The target was the tRNA-binding domain of the phenylalanine--tRNA ligase beta subunit from Dehalococcoides mccartyi.

Target sequence: KDKWPNVYVGQIMEVNRHPNADRLVLVKVDWGQGQETVVTGAPNCKAGDKVVFARTGAVLIDGHNGKEMVLKPAVLRGVESCGMVCSERELGLSDEHEGILILPADAPVGMLAS

Starting nanobody, numbered sequentially: QVQLVESGGGLVQAGGSLRLSCAASGSISSIGAMGWYRQAPGKQRELVAVIDSEGNTYYADSVEGRSTISSDNAKNTVYLQLSSLKPEDTAVYYCNAEYFLGSTYNAPASYWGQGTQVTVSS

Modelled complex:
Amino acid sequence: KDKWPNVYVGQIMEVNRHPNADRLVLVKVDWGQGQETVVTGAPNCKAGDKVVFARTGAVLIDGHNGKEMVLKPAVLRGVESCGMVCSERELGLSDEHEGILILPADAPVGMLAS
Amino acid sequence: QVQLVESGGGLVQAGGSLRLSCAASGSISSIGAMGWYRQAPGKQRELVAVIDSEGNTYYADSVEGRSTISSDNAKNTVYLQLSSLKPEDTAVYYCNAEYFLGSTYNAPASYWGQGTQVTVSS
Repeated sequence: KDKWPNVYVGQIMEVNRHPNADRLVLVKVDWGQGQETVVTGAPNCKAGDKVVFARTGAVLIDGHNGKEMVLKPAVLRGVESCGMVCSERELGLSDEHEGILILPADAPVGMLAS
Repeated sequence: QVQLVESGGGLVQAGGSLRLSCAASGSISSIGAMGWYRQAPGKQRELVAVIDSEGNTYYADSVEGRSTISSDNAKNTVYLQLSSLKPEDTAVYYCNAEYFLGSTYNAPASYWGQGTQVTVSS
């Protein structure tokens, strides 16, 4: 049974600068059944990498209080973000959050994560 | 949870000024930026101005030079001063807060106020 509903292995297709914010990037992710663009400030997003992609509706960990939080569409500096490229902290795996989790190159895009 | 309460909207003549206020409550330590959007009838909601927790500001071209966003961190409140108002500024103005997880780079949600009507008559 799935450990994280709505959380998939994805692949970063593009990383583009945010038009309104120097510290943010727009990351296009192929999650197997489609593509979504997310807004993130993570420093380590690179096209081609396999990542953990959470769709809206995914349950993630809020690092401020350790409680679960449902991912919702968000607007960040005028650009809609529909999903998240996750760090280990957001998945509840560790306190690591200096960057997003990078999966092995052979991780199968579109499979539910973990 | 973040709650946002706007105030300061109303009816104003062209050329006039208004000051909009937005007070935030709840999980305010997780807010990384606050700002204002507006939506005129039949149009998409558009960004007006944003101020982040470091004080950096962004203004949409349509209001640059006619608006100032500022914050009072002691009151968890941001202000939007609009001047030289034009009828095309008529819209519902919404306060927005960008909520971040325990890092400053991933945001699972943003929060919106109810909106405050600004009507500029000619």

All structures and outcomes here are computed predictions, plausible but never measured.

The predicted effect of S103A with Y111G was much weaker binding, and the model found no convincing way to dock the mutant. In the nanobody's CDR3, S103 had rested against target H97 and Y111 had only grazed target M69. Such sparse contacts did not explain so large a loss.

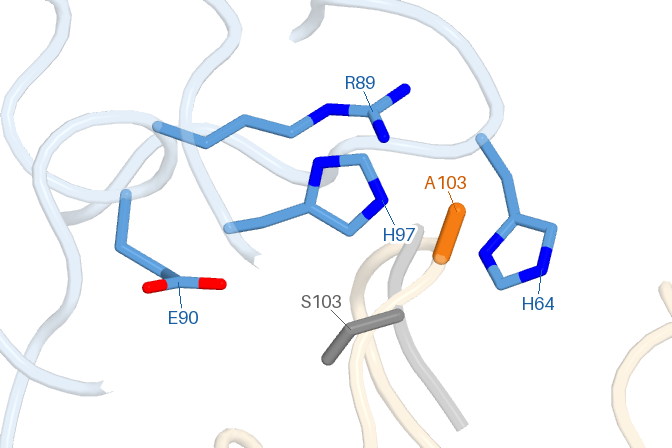
S103A beside target H64, R89, E90 and H97, with the old side chain gray, the new one orange and target residues blue. Each close-up shows one of several predicted models, with close polar atoms joined by dashes; the description keeps to bonds found in a majority of the models.

For the CDR3 mutant F100Y/T104I/P108G, predicted binding improved greatly. Y100 kept its backbone hydrogen bond to target H64, packed on L76 and, now carrying a hydroxyl, hydrogen-bonded to R77. Where T104 had made no lasting contact, I104 lay against target A42, E98 and G99 and paired its backbone with G41 and A42. G108 gave up proline's packing on target M69 and M84 but kept the backbone bond to K72. The gain could not be apportioned, and all three mutations entered the working design.

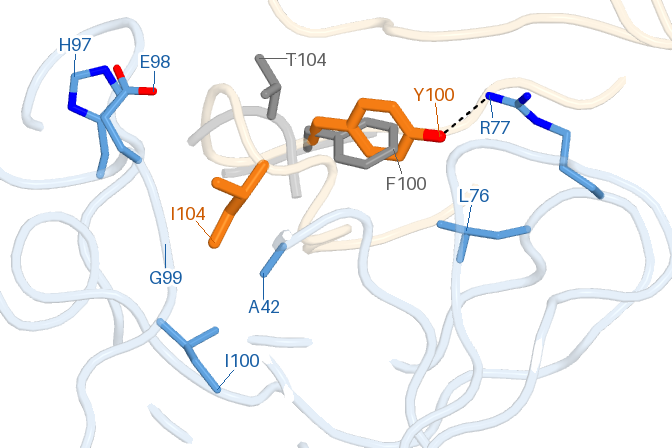
T104I and F100Y near target A42, L76, R77, E98 and G99, with the old binder superposed on the new pose.

Against the working design, E54D/Y58Q/I104K roughly tied on predicted affinity and was not kept. In CDR2, the shorter D54 lost the salt bridge to target R23, while Q58 still packed and hydrogen-bonded at N20. K104 lost isoleucine's contacts, but new hydrogen bonds from binder S103 to target E90, and from binder Y105 to the backbone of H97 and G99, may have compensated.

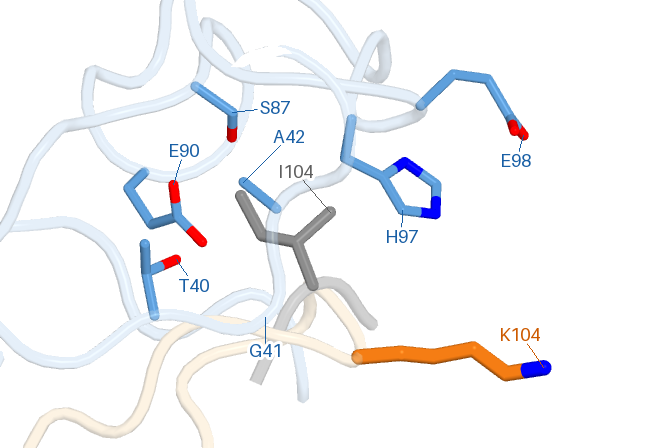
I104K near target G41, A42, H97 and E98.

Y99T with A107P was predicted to make binding much weaker. Threonine seemed too short to replace tyrosine's hydrogen bond to target D62 and its packing on M69. P107 still touched target L76, but neighboring binder residues 108 and 109 let go of K72, perhaps because proline constrained the loop.

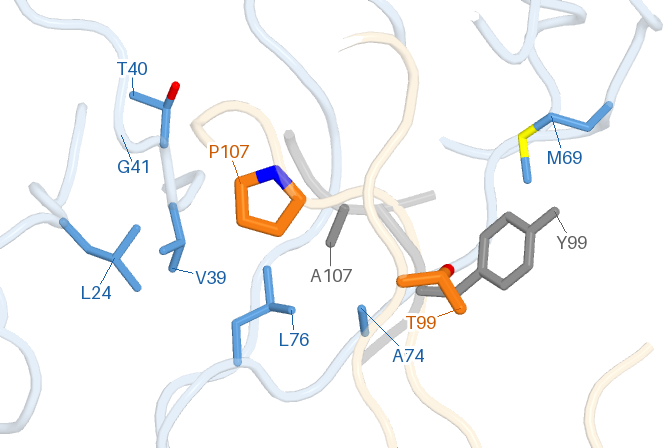
A107P and Y99T near target M69, A74 and L76.

Computed binding deteriorated for the CDR2 mutant N56W/Y58G. N56 had only brushed target R23, and tryptophan found no stable partner. Glycine removed the packing and hydrogen bond at target N20 that both tyrosine and glutamine had supplied, and binder Y100 also lost its bond to R77.

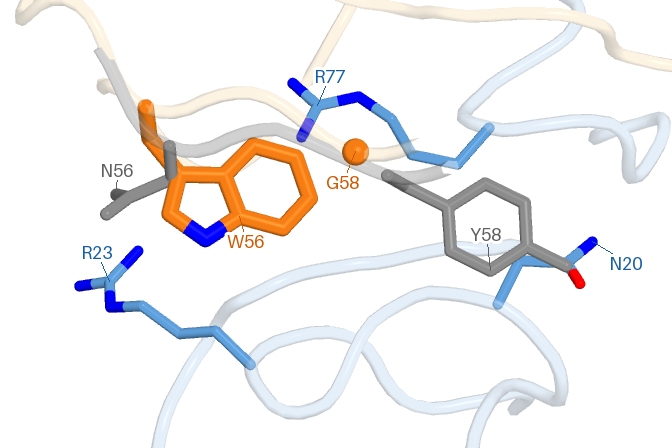
Y58G and N56W near target N20, R23 and R77.

E98F/N106T/G108Y lost heavily on predicted affinity, with no reliable pose. Binder E98 had formed a salt bridge with target R77, which phenylalanine cannot do, and N106 had hydrogen-bonded to target T40, E90 and the V85 backbone. Tyrosine also added bulk where G108 had bonded to target K72. Any of these could have been responsible.

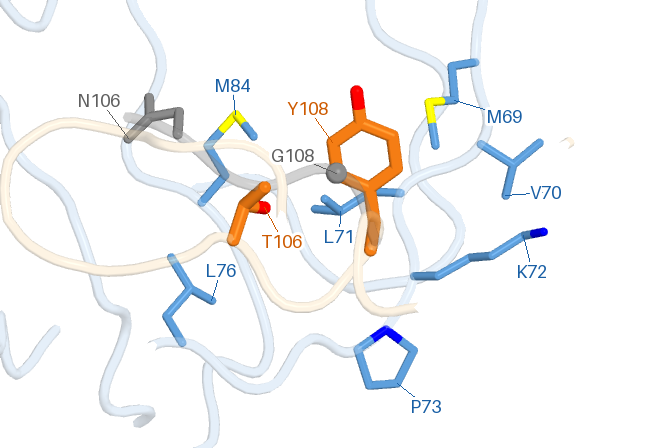
G108Y and N106T superposed on the earlier pose, near target M69, K72 and M84.

The expected effect of V50Y with A107R was much weaker binding. Y50 in CDR2 still packed on target R77, and R107 on L76, but the new arginine brought a positive charge close to R77. Repulsion or crowding may explain why binder Y100 lost its bond to R77 and G108 its bond to K72.

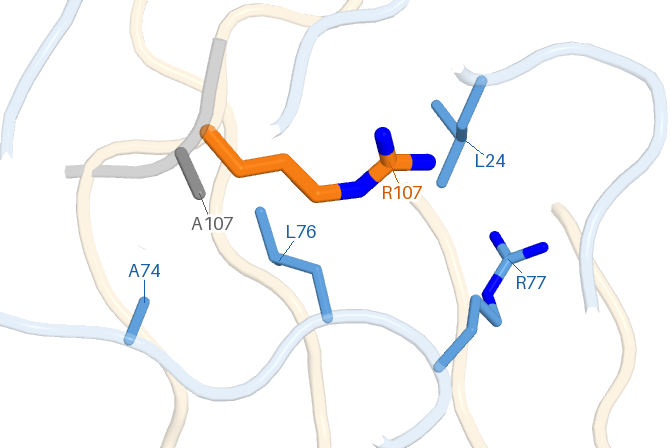
A107R near target L24, A74, L76 and R77.

For E98W/Y99W/N106D, predicted binding deteriorated sharply, and no dependable complex emerged. The tryptophans replaced the binder's partners for target R77 and D62. Aspartate put a negative charge where the N106 amide had bonded to target E90, a plausible further penalty.

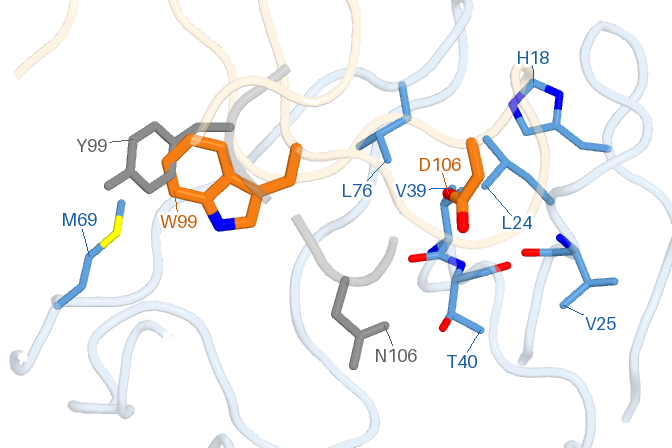
N106D and Y99W superposed on the earlier pose, near target T40, M69 and L76.

G108K/A109P fell far behind the working design in predicted affinity and could not be placed with confidence. Both original residues had met target K72, G108 through its backbone and A109 by packing. A lysine beside a proline may have disturbed that close approach.

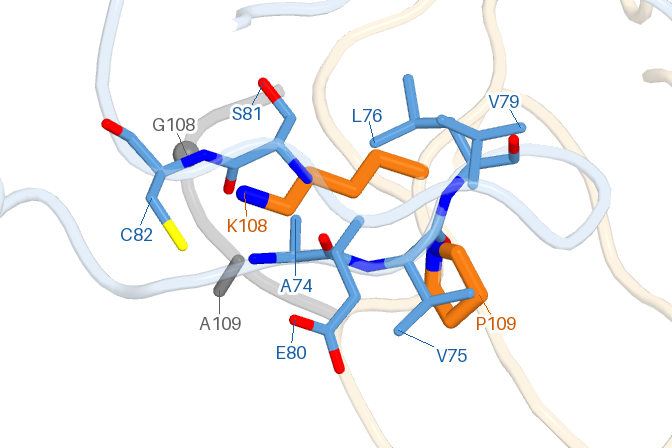
G108K and A109P superposed on the earlier pose, near target A74, V75 and L76.

I104D with S110R was expected to weaken binding greatly, again leaving no credible pose. Aspartate put an acid where isoleucine had packed on target E98, possibly a worse match than the tolerated lysine. Arginine replaced a small serine that had fitted against target A74 and bonded to the V75 backbone.

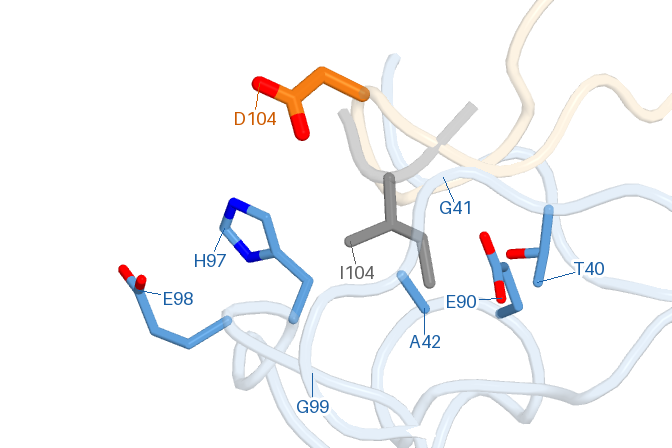
I104D near target G41, A42, E98 and G99.

Computed binding became far poorer for Y100W/A107I/A109P, whose placement was uncertain. Tryptophan removed the hydroxyl available to target R77, isoleucine enlarged the alanine lying on L76, and proline stiffened the backbone beside K72. Their separate effects could not be resolved.

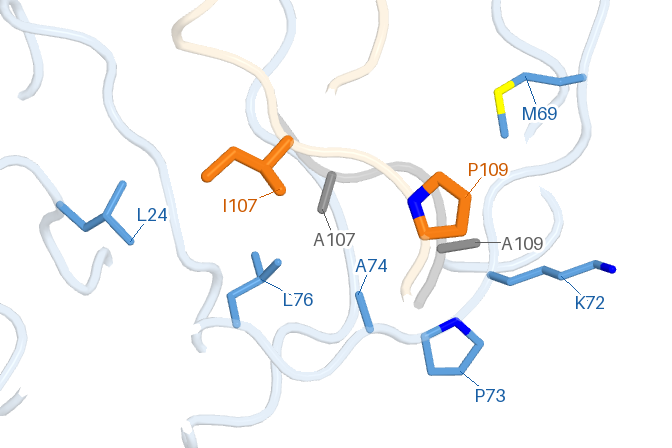
A107I and A109P near target K72, A74 and L76.

G102R/A109F lost by a wide margin on predicted affinity, despite new packing. G102 had only skimmed target H64 and E90, whereas arginine lay against H97 and the like-charged R89. F109 traded target K72 for M69, V70 and L71. The binder's N106 and G108 lost their bonds to the V85 and K72 backbones, suggesting that the added bulk unseated the loop.

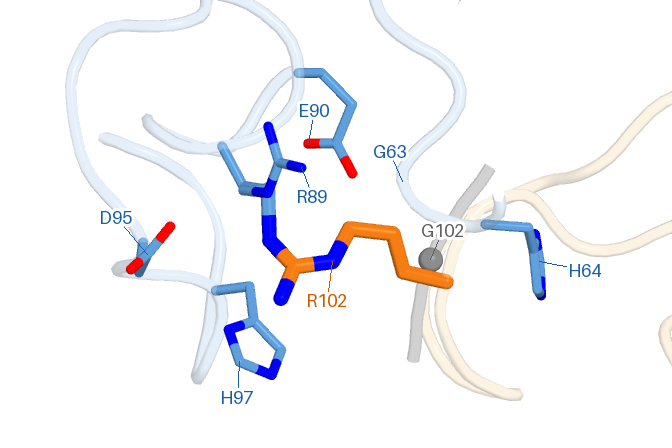
G102R near target H64, R89, E90 and H97.

The predicted effect of Y100N with A109I was weaker binding. N100 retained the backbone bond to target H64 but reached neither L76 nor R77, and I109 packed on M69 instead of K72. Binder L101 also slipped off target L60 and E90, consistent with a looser CDR3.

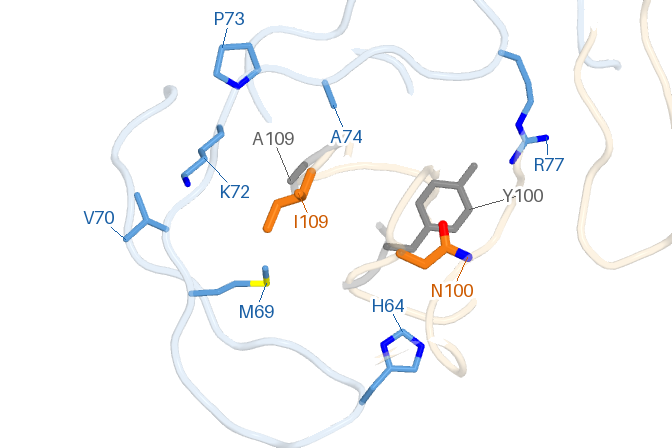
Y100N and A109I near target H64, M69, K72 and R77.

For N56Y/Y100T/L101P, predicted binding worsened greatly, and the pose shifted. Y56 made no persistent contact, and T100 exchanged tyrosine's partners for target L24. L101 had packed on target L60, D62, M69, M84 and E90 and bonded to the G63 backbone. Proline, which lacks a backbone NH, sat instead against target L24, T40 and L76.

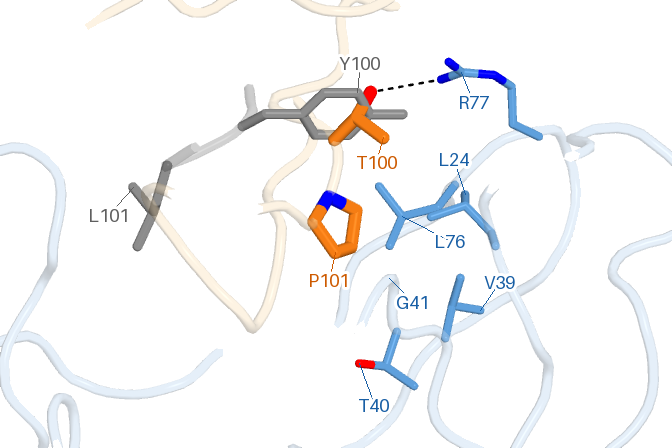
L101P and Y100T near target L24, T40 and L76, with the old binder superposed on the new pose.

G102T/S103G won on predicted affinity and became the working design. Where glycine had hardly engaged, T102 packed on target R89, E90 and H97 and hydrogen-bonded to E90. A compact, neutral hydroxyl appeared to suit this charged patch. Position 103 only grazed target H97 before and after, although glycine's flexibility may have helped.

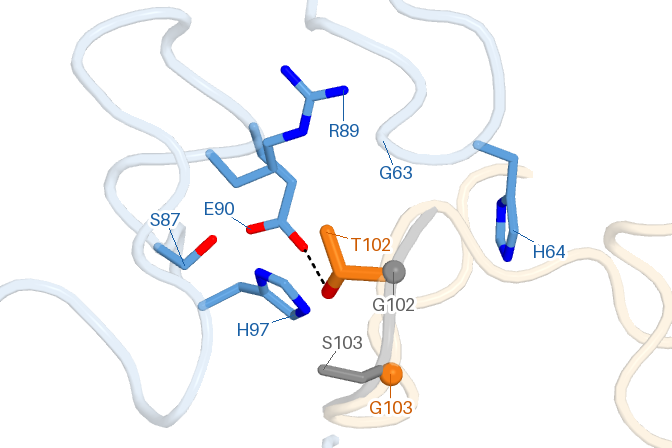
G102T and S103G near target R89, E90 and H97.

A33G/Y100W/L101N was expected to bind much more weakly. G33 in CDR1 lost a marginal touch on target R77, and W100 packed on L24 and L76 without bonding to R77. N101 hydrogen-bonded to the target backbone at I61 and G63 but gave up leucine's packing on L60, M84 and E90, probably a poor trade on a partly hydrophobic surface.

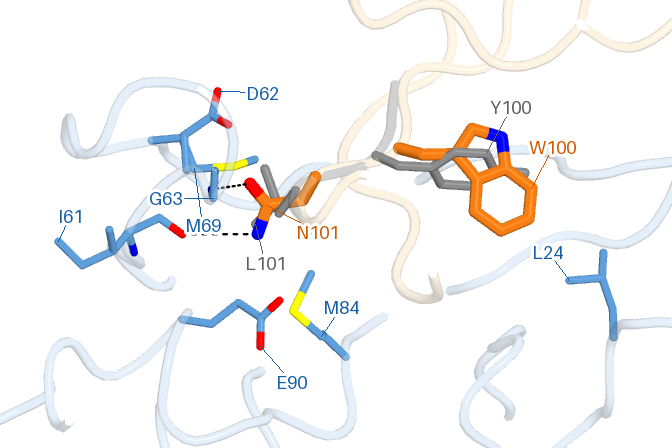
L101N and Y100W near target L24, I61, G63 and M84.

Computed binding deteriorated for N106Q/G108A. Glutamine kept the bond to the target V85 backbone but lost those to T40 and E90, suggesting that asparagine's length mattered. A108 preserved the bond to target K72 and added packing on M69, so the contacts pointed more toward position 106.

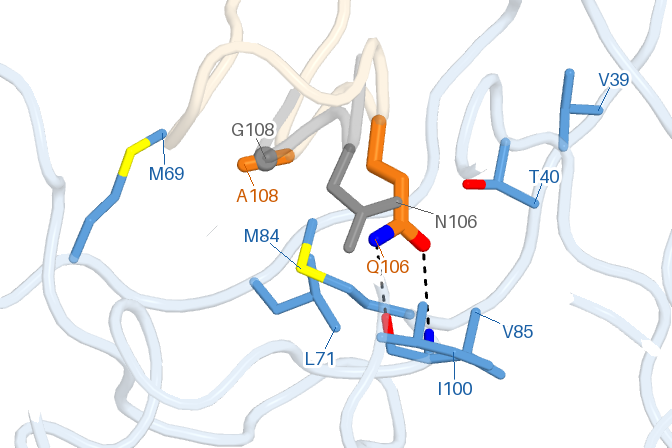
N106Q and G108A near target T40, M69, M84 and V85.

Y99R/Y105E trailed the working design badly in predicted affinity. R99 formed a salt bridge with target D62 but lost tyrosine's packing on D62 and M69. Y105 had hydrogen-bonded to target R23 and covered R23, L24 and G41, whereas glutamate touched only L24. Charge appeared a poor substitute for these rings.

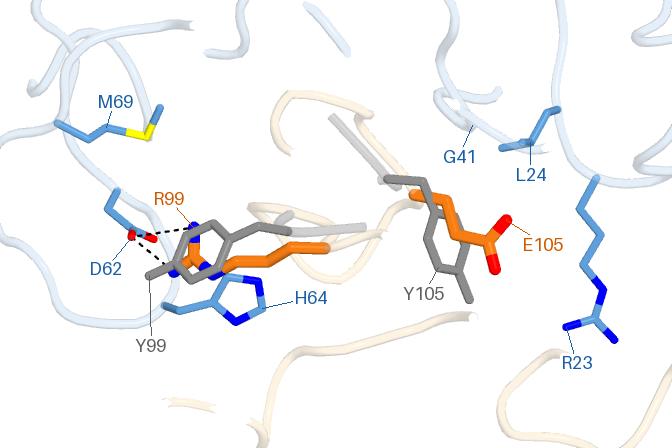
Y105E and Y99R near target R23, L24, D62 and M69.

The predicted effect of Y99R with S110N was much weaker binding. N110 preserved serine's contacts with target A74 and V75, while R99 again exchanged ring packing for a salt bridge to D62. Binder S30 lost its bond to target H64, as it had with each docked mutant at position 99, and G108 lost its bond to K72. The tyrosine may therefore have helped position its surroundings.

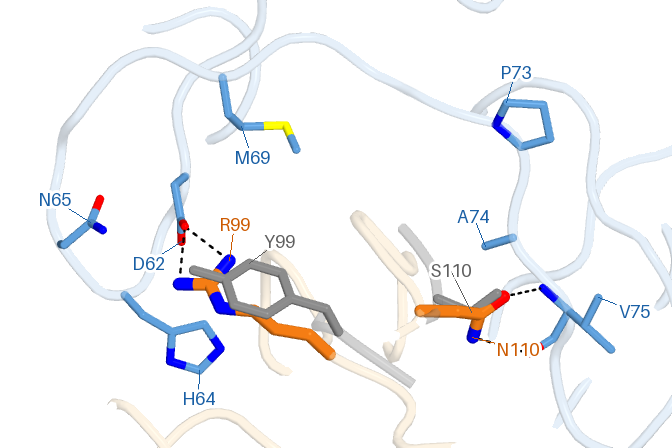
S110N and Y99R near target D62, M69, A74 and V75.

The best design carried F100Y, G102T, S103G, T104I and P108G. It was predicted to bind far better than the start, with moderate confidence in its interface.

Final sequence: QVQLVESGGGLVQAGGSLRLSCAASGSISSIGAMGWYRQAPGKQRELVAVIDSEGNTYYADSVEGRSTISSDNAKNTVYLQLSSLKPEDTAVYYCNAEYYLTGIYNAGASYWGQGTQVTVSS

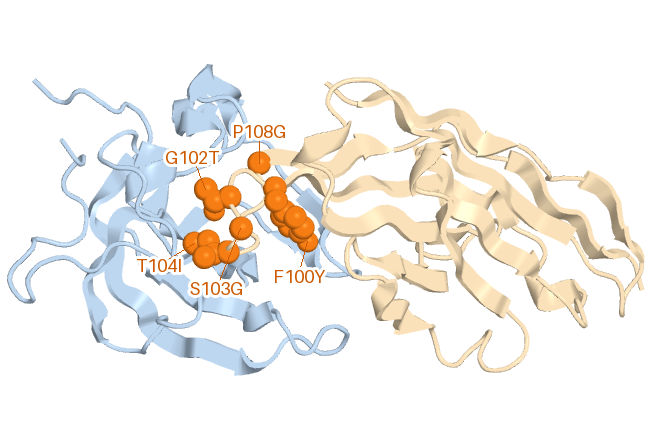
The final complex, with the target pale blue, the binder pale orange and side chains that differ from the start as orange spheres.

The predictions favored an interface carried by CDR3, though every mutant combined mutations, so individual preferences remained inferences. The target's R77 was best served by an acid at binder position 98 and tyrosine at 100, its D62 and M69 by tyrosine at 99, and its L60 and M84 by leucine at 101. Target E90 suited neutral hydrogen-bonding partners, threonine at 102 and asparagine at 106. Isoleucine at 104 and tyrosine at 105 covered the surface around target G41, although 104 seemed more forgiving.

Small residues were favored at binder positions 107 to 110, along target K72 to L76. Outside CDR3, support came from binder S30 at target H64, a polar side chain at 58 reaching N20, and framework Y37, L47 and W112 packing around target V75 to G78. The predictions argued against bulk or proline at binder positions 107 to 109, positive charge beside target R77 or R89, acids facing target E90 or E98, and giving up the CDR3 tyrosines.